# An antibody Fv against a cyanobacterial AA1-like protein

The binder covers a patch of strands and adjoining loops on an AA1-like domain-containing protein from Cyanophyceae. This surface mixes aromatic side chains with acidic and basic ones. All structures and binding outcomes here are computed, and none has been checked by experiment.

The target, possibly one domain of the protein: MLLNSQHKIGIFLSCLATTTALNMPIASANPLDFRLHNHTRYTIVRIQVSDSRNTNWGPNLIQGNPLRPGEDTNINFNGPVNWCLFDIKAVFSDGDYGEKYEVNLCQITDFYFNP

The starting Fv: VH: QVQLQESGPGLVKPSETLSLTCTVSGGSISSSNVFWGWIRQPPGKGLEWIGSIKGSRRKHYNPSLKSRVTISVDTSKNQFSLKMNSMTAADTAVYYCARILMISSEHFDFLSMHYFDYWGQGTLVTVSS VL: QSALTQPPSVSGAPGQRVAISCTGSSAGIFRNTKIHWYQQLPRTAPKLLIYGSDKRPSGVPDRFSGSQSGTSASLVITGLQPEDEADYFCQSVEASTDDQVFGTGTKVTVL

The predicted pose of the binder on its target:
Amino acid sequence: MLLNSQHKIGIFLSCLATTTALNMPIASANPLDFRLHNHTRYTIVRIQVSDSRNTNWGPNLIQGNPLRPGEDTNINFNGPVNWCLFDIKAVFSDGDYGEKYEVNLCQITDFYFNP
Amino acid sequence: QVQLQESGPGLVKPSETLSLTCTVSGGSISSSNVFWGWIRQPPGKGLEWIGSIKGSRRKHYNPSLKSRVTISVDTSKNQFSLKMNSMTAADTAVYYCARILMISSEHFDFLSMHYFDYWGQGTLVTVSS
Amino acid sequence: QSALTQPPSVSGAPGQRVAISCTGSSAGIFRNTKIHWYQQLPRTAPKLLIYGSDKRPSGVPDRFSGSQSGTSASLVITGLQPEDEADYFCQSVEASTDDQVFGTGTKVTVL
């Protein structure tokens, strides 16, 4: 049973872990992490991801950082993983939107918005 | 061919809980790309969405009502239900169940259109002491 | 807290054209989201009339048409008939929440 972790779909777009010449530790990847690709001709202004069992869409994971056509970004998760199926919503700059349901984030590393 | 029928009491006392059930026929309540919704209409007034459910998981409630509303699914009976606590005279209305169909837009392979394509006949619920 | 405003009533004689507006708030959340329309005949449940701003389901006469520009949509009935006397509601979705929003409703009277 998921206790509080599925309610922490406050997934934030975060900086990628980097390896530096200062020998800093590389952040561990979460099994749910994926690279998001905008292959549409439209700018995406909101990305919301929610545990498929949750009653609410999560926060905008790209707040202030619109994803223009042809761009991609990393979506990073925090916390323990005990559920793999998530719903994904994109809202475009013109107000149109799209939703995909029950995406298995444990099995993918890349997700595409295609025309 | 999908048909929806509301059932439940027509009279509820103030402060009590309304329980309504919608029976779905001609289609499966577990159908993909649909939500199942409750809508109400006070006599002579407009339509108000109460809430929706997809499968047994994804639920959406009208923010103005969400503290008093629960929607649930019973797949074995092909039914979904509305429970609304703390009823008052202002809650007197015809209550409808409906199917919310989701289809992709013509330009994107994403679900983007949510509209109510089949409605039940409605059931009047009166809240009176 | 409906954000979709319609005129309370419109009227026309048989054979005439009537138009019903549906206007969202200037807030961007309803901009370009698709508007759907429902006909509610007296003492009956609403019935889907137009979806996706301009598409008619099978069985809806072509005298009903819809259009949308920005936060404003219009339902047009041409060749108005006595059976068109009904209440008409628009509806859309708040994109970030999936909240369903119905318009305030318009009574069409056939004179």

Numbering runs sequentially along each chain rather than following an antibody scheme. Binder residues carry VH or VL, and unlabelled residues belong to the target. Each design is compared with the parent, the best design up to that point.

## The charged contacts and the VL edge

The first design is VH R58Q + VL D98N. VH R58, in CDR-H2, forms a salt bridge with target D87 and hydrogen bonds to S50 and the backbone of D51 and N54. VL D98, in CDR-L3, pairs with K89 and hydrogen bonds to W57. Predicted binding worsens sharply, and no reliable pose emerges. Amides can hydrogen bond but carry no charge, so the lost salt bridges are a likely cause, though their shares cannot be separated.

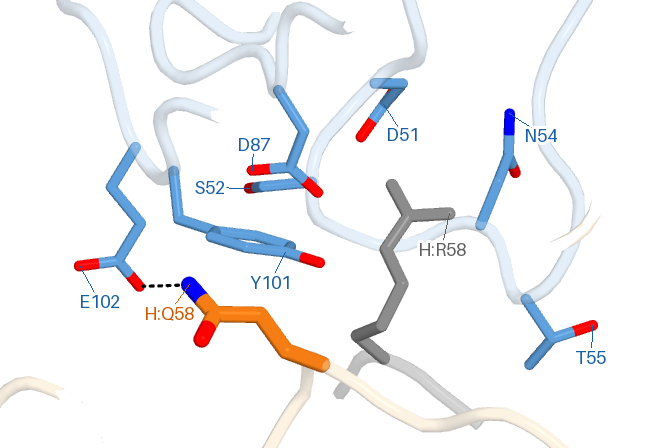
VH R58Q near target D87 and N54, with the old side chain gray, the new one orange and target residues blue. In every panel, a dashed line is a polar contact in that particular model; some don't hold up in repeat predictions, and the text doesn't count them.

In VH D109E + VL R31S + VL T33V, VH D109 only grazes target N114 and P115, VL R31 grazes D94 and G95, and VL T33 rests against Y97. Per the model, binding moves neither up nor down appreciably. VH E109 remains peripheral, VL S31 has no lasting contact, and VL V33 still meets Y97. Valine resembles threonine in shape, which suggests the hydroxyl is dispensable. The parent stays.

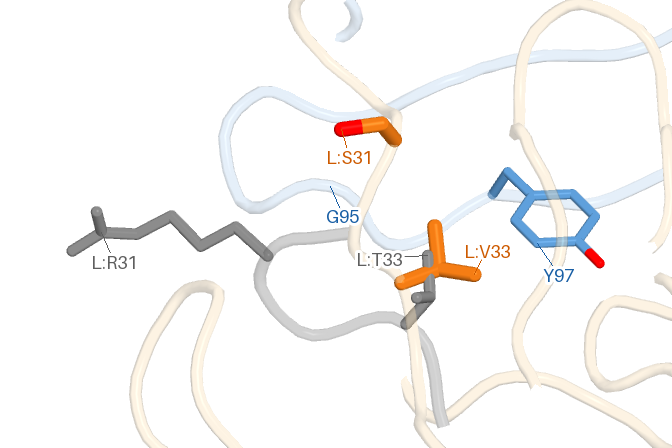
VL T33V and VL R31S beside target G95 and Y97.

VH R58K + VL S96L alters the partner of target D87 and a CDR-L3 serine that lies against R46 and makes a backbone hydrogen bond with Q48. The variant does essentially nothing to predicted binding and is not kept. VH K58 retains the salt bridge and the bond to S50, but not those to the target backbone. VL L96 loses the Q48 bond and touches R46 and V91. Lysine apparently supplies the charge this site needs.

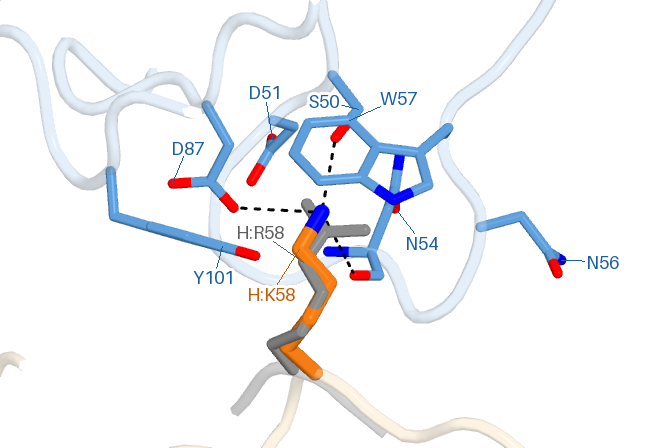
VH R58K among target S50, D51, N54 and D87.

## CDR-H3 along the Y97 strand

VH S112F + VH H114M + VL S96Y changes the same VL serine and two CDR-H3 residues. VH S112 makes a backbone hydrogen bond with target Y97, while VH H114 touches that ring and hydrogen bonds to E99. Should the binder carry these edits, its affinity is expected to fall steeply. The complex cannot be modelled with confidence. Methionine cannot reproduce the histidine's bond, and the added rings may crowd the interface, but no single edit is isolated.

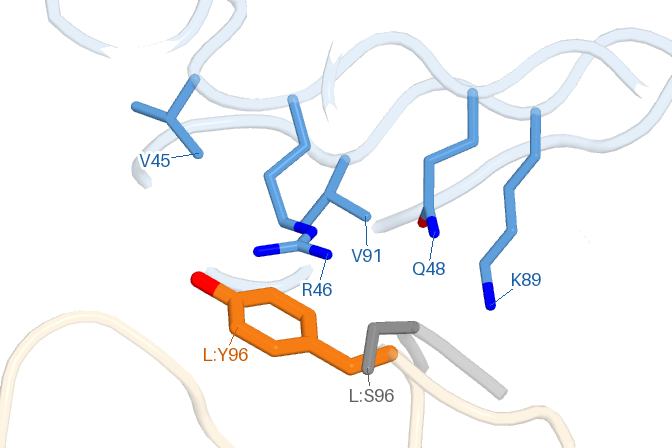
VL S96Y near target R46, Q48 and V91.

Consider VH H107W + VH L111N. VH H107 merely brushes target P115, whereas VH L111 pairs its backbone with that of E99 and lays its side chain against Y101. Predicted affinity is lowered greatly, with no dependable pose. Asparagine keeps the backbone groups but is a poor substitute for leucine against a ring. The bulky tryptophan could also disturb the loop.

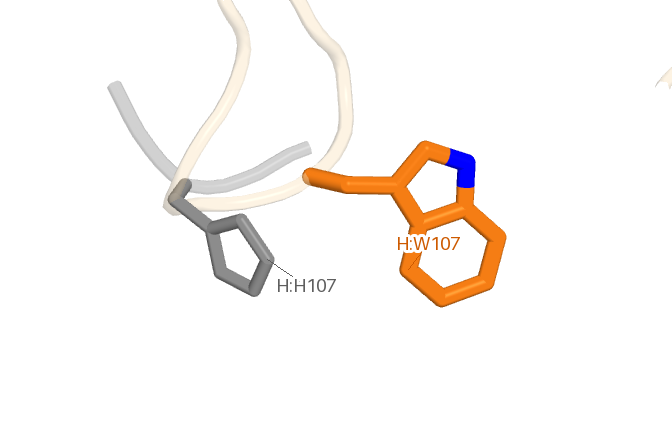
VH H107W laid onto the parent's pose, with no target residue near enough to draw.

VH F110I + VH L111M changes that leucine and its neighbour, a phenylalanine lying across target G98, E99, K100 and F113. The change strongly decreases predicted affinity, and the binder's placement becomes uncertain. Both replacements are hydrophobic, so shape probably matters: isoleucine branches close to the backbone, and methionine lacks leucine's forked tip.

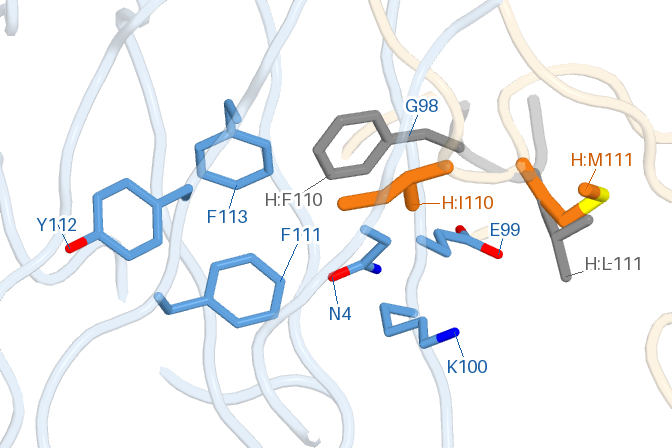
VH F110I and VH L111M beside target G98, E99, K100 and F113.

## The VL loops and the aromatic contacts

In VL N32S + VL S96A + VL D98P, the CDR-L1 asparagine hydrogen bonds to the backbone of target D94. VL S96 meets R46 and Q48, and VL D98 engages K89 and W57. Predicted binding worsens greatly, leaving no trustworthy pose. Proline is the natural suspect, since it removes the charge and constrains CDR-L3, although it is not tested alone.

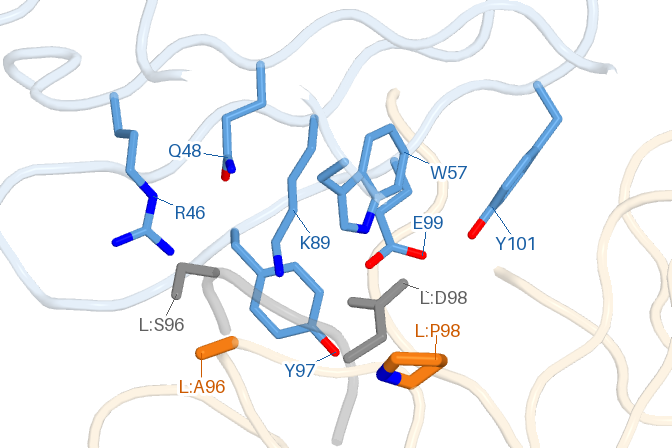
VL D98P and VL S96A near target R46, Q48, W57 and K89.

VH F35V + VH F108L + VL T97N trims two rings. VH F35 touches target Y101, and VH F108 sits against T40, Y42 and F92, while VL T97 only skims W57. Per the model, binding moves downward. VH V35 no longer holds a contact, VH L108 meets F92 and F113 instead of its former set, and VL N97 stays marginal. VH H114 also slips off Y97, and VH R58 loses S50. The smaller side chains probably cover the aromatic surface less well.

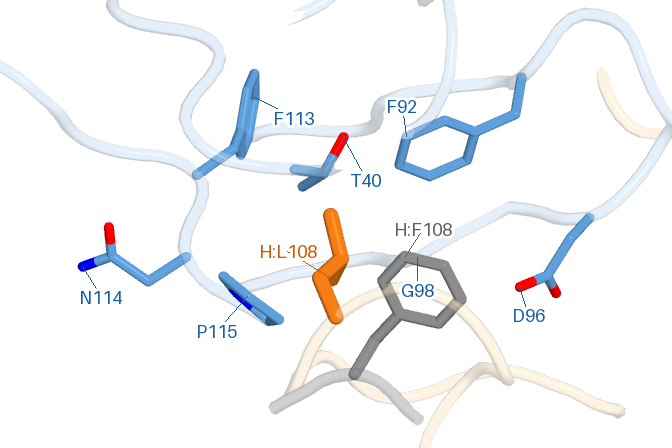
VH F108L among target T40, F92 and F113.

VH F35Y + VH R58S + VH F110W changes the ring against target Y101, the arginine paired with D87 and the ring over G98 to K100. The variant reduces predicted binding severely and yields no convincing complex. Serine, like glutamine earlier, cannot form the salt bridge. The enlarged rings may also fit poorly.

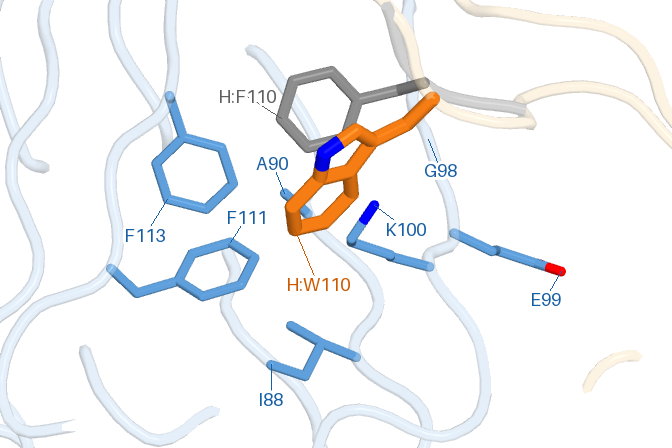
VH F110W near target I88, G98, K100 and F113.

VH D109F + VL N32I + VL S96F puts hydrophobic residues at the rim, where the old ones skim target N114 and P115, bond to D94, and meet R46 and Q48, respectively. With these edits, affinity is expected to fall. Neither VH F109 nor VL I32 finds a stable partner, while VL F96 lies against R46 and V91. Polar contacts seem to be given up for little useful burial.

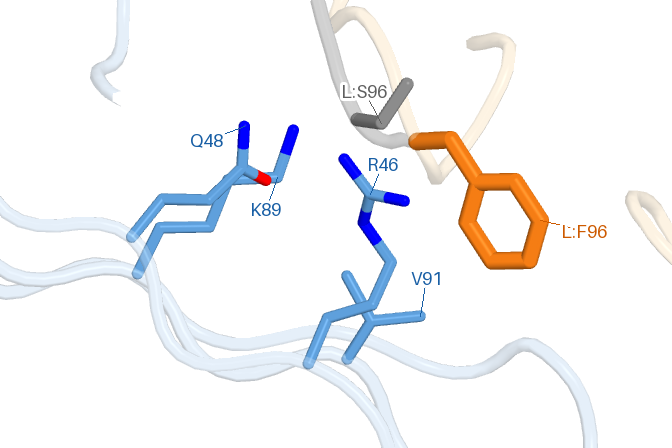
VL S96F beside target R46, Q48 and V91.

Consider VH L111E + VL N32R, which puts charges on the leucine against target Y101 and the asparagine bonded to D94. Predicted affinity is lowered drastically, and the model settles on no clear pose. The glutamate would sit near target E99, where repulsion is plausible. Every replacement of VH L111 accompanies a large loss, though always alongside another edit.

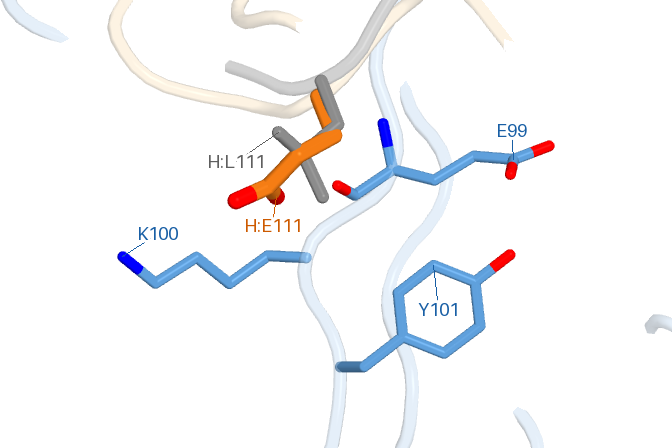
VH L111E beside target E99, K100 and Y101.

## CDR-H2 and its neighbouring loops

In VH K54R + VL N32S, the CDR-H2 lysine lies against target Y101, and the asparagine is again the one bonded to D94. The change increases predicted affinity, and this design becomes the parent. VH R54 keeps Y101 and adds a salt bridge with E102, while VL S32 only brushes G95 and D96. Arginine's broad, charged tip plausibly serves both the ring and the acid, though the two edits share the credit. Serine's tolerance here also suggests that the earlier loss with VL N32S arose in CDR-L3.

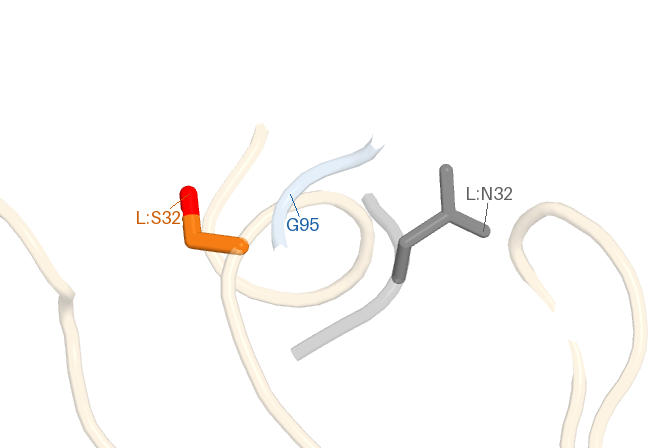
VL N32S near target G95, with the old binder laid onto the new pose.

VH R58K + VH H107R + VL V93F builds on that parent. VH R58 still pairs with target D87, VH H107 now lies against Y42 and F92 and hydrogen bonds to D94 and D96, and VL V93 just reaches Y97. Predicted binding improves, and all three edits are carried forward.

VH K58 keeps the salt bridge and settles against T55, N56 and W57, and VL F93 rests on Y97. Backbone bonds appear between VH K59 and T55 and between VH M113 and Y97, and VH D109 pairs with K100. VH R107, however, makes only glancing contact with Y42 and P115. Since VH R58K appeared earlier in a neutral design, better coverage of Y97 is a plausible, unproven source of the gain.

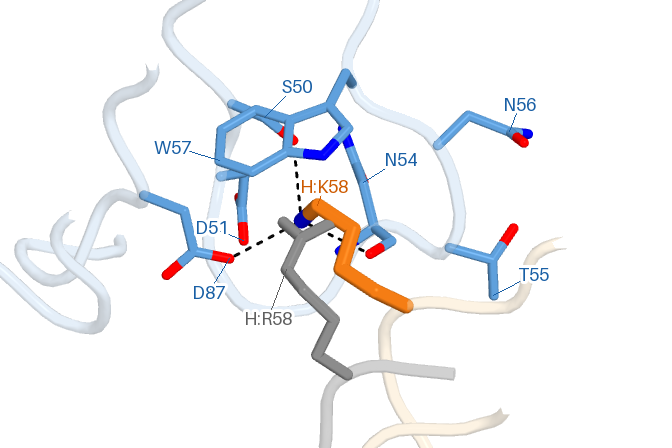
VH R58K among target S50, N54, T55, N56, W57 and D87.

In VH R57Y + VH F110M + VL F30G, VH R57 lies against target R53, VH F110 covers G98, K100, F111 and F113, and VL F30 grazes D94. Per the model, binding moves upward, and the edits are kept. VH Y57 stays against R53, perhaps helped by no longer matching its charge. VH M110 trades F111 for I88 and E99, and VL G30 remains marginal. VH D109 exchanges its salt bridge for a backbone bond with N114. Flexible, unbranched methionine may fit where isoleucine and tryptophan seemed not to, but none is tested alone.

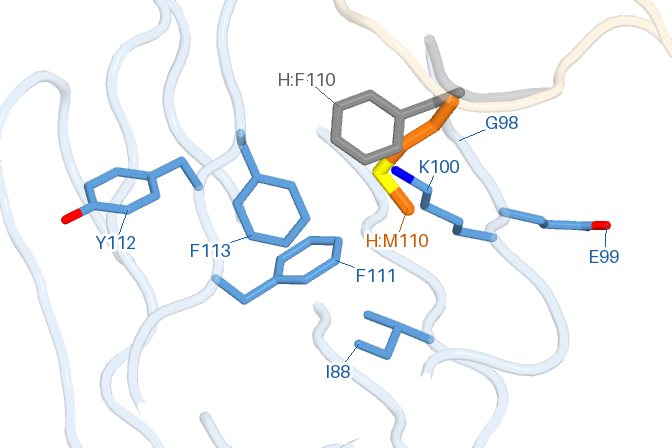
VH F110M among target I88, G98, E99, K100 and F113.

## The assembled interface

This last design is the best overall, with a confident modelled interface and far better predicted binding than the start. It carries VH K54R + R57Y + R58K + H107R + F110M and VL F30G + N32S + V93F. In its model, VH R107 forms salt bridges with target D94 and D96, and VL S32 hydrogen bonds to D94, contacts not seen when those edits first entered.

Its sequence: VH: QVQLQESGPGLVKPSETLSLTCTVSGGSISSSNVFWGWIRQPPGKGLEWIGSIRGSYKKHYNPSLKSRVTISVDTSKNQFSLKMNSMTAADTAVYYCARILMISSERFDMLSMHYFDYWGQGTLVTVSS VL: QSALTQPPSVSGAPGQRVAISCTGSSAGIGRSTKIHWYQQLPRTAPKLLIYGSDKRPSGVPDRFSGSQSGTSASLVITGLQPEDEADYFCQSFEASTDDQVFGTGTKVTVL

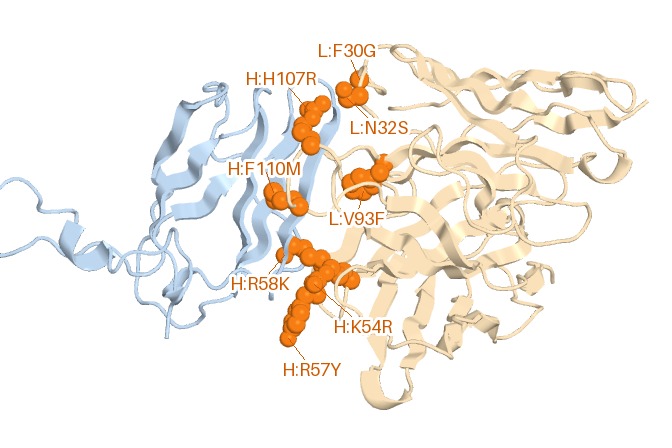
The whole final complex, target pale blue and binder pale orange, with side chains that differ from the start as orange spheres.

The predictions favor a binder that follows the target's Y97 to Y101 strand with CDR-H3 backbone bonds and answers the surrounding charges. That means arginine or lysine at VH 58 for D87, arginine at VH 54 for E102, and aspartate at VL 98 for K89. They favor keeping VH L111, VH S112 and VH H114, with rings at VH 35, VH 108 and VL 93 against Y101, F92 and Y97. VH 110 suits methionine or phenylalanine, and VL 32 a small polar residue.

Because edits always come in groups, these preferences are inferences. The predictions argue against neutralizing the partners of D87 and K89, replacing VH L111, shrinking the rings at VH 35 and VH 108, and adding hydrophobic bulk at the rim where it has nothing to cover.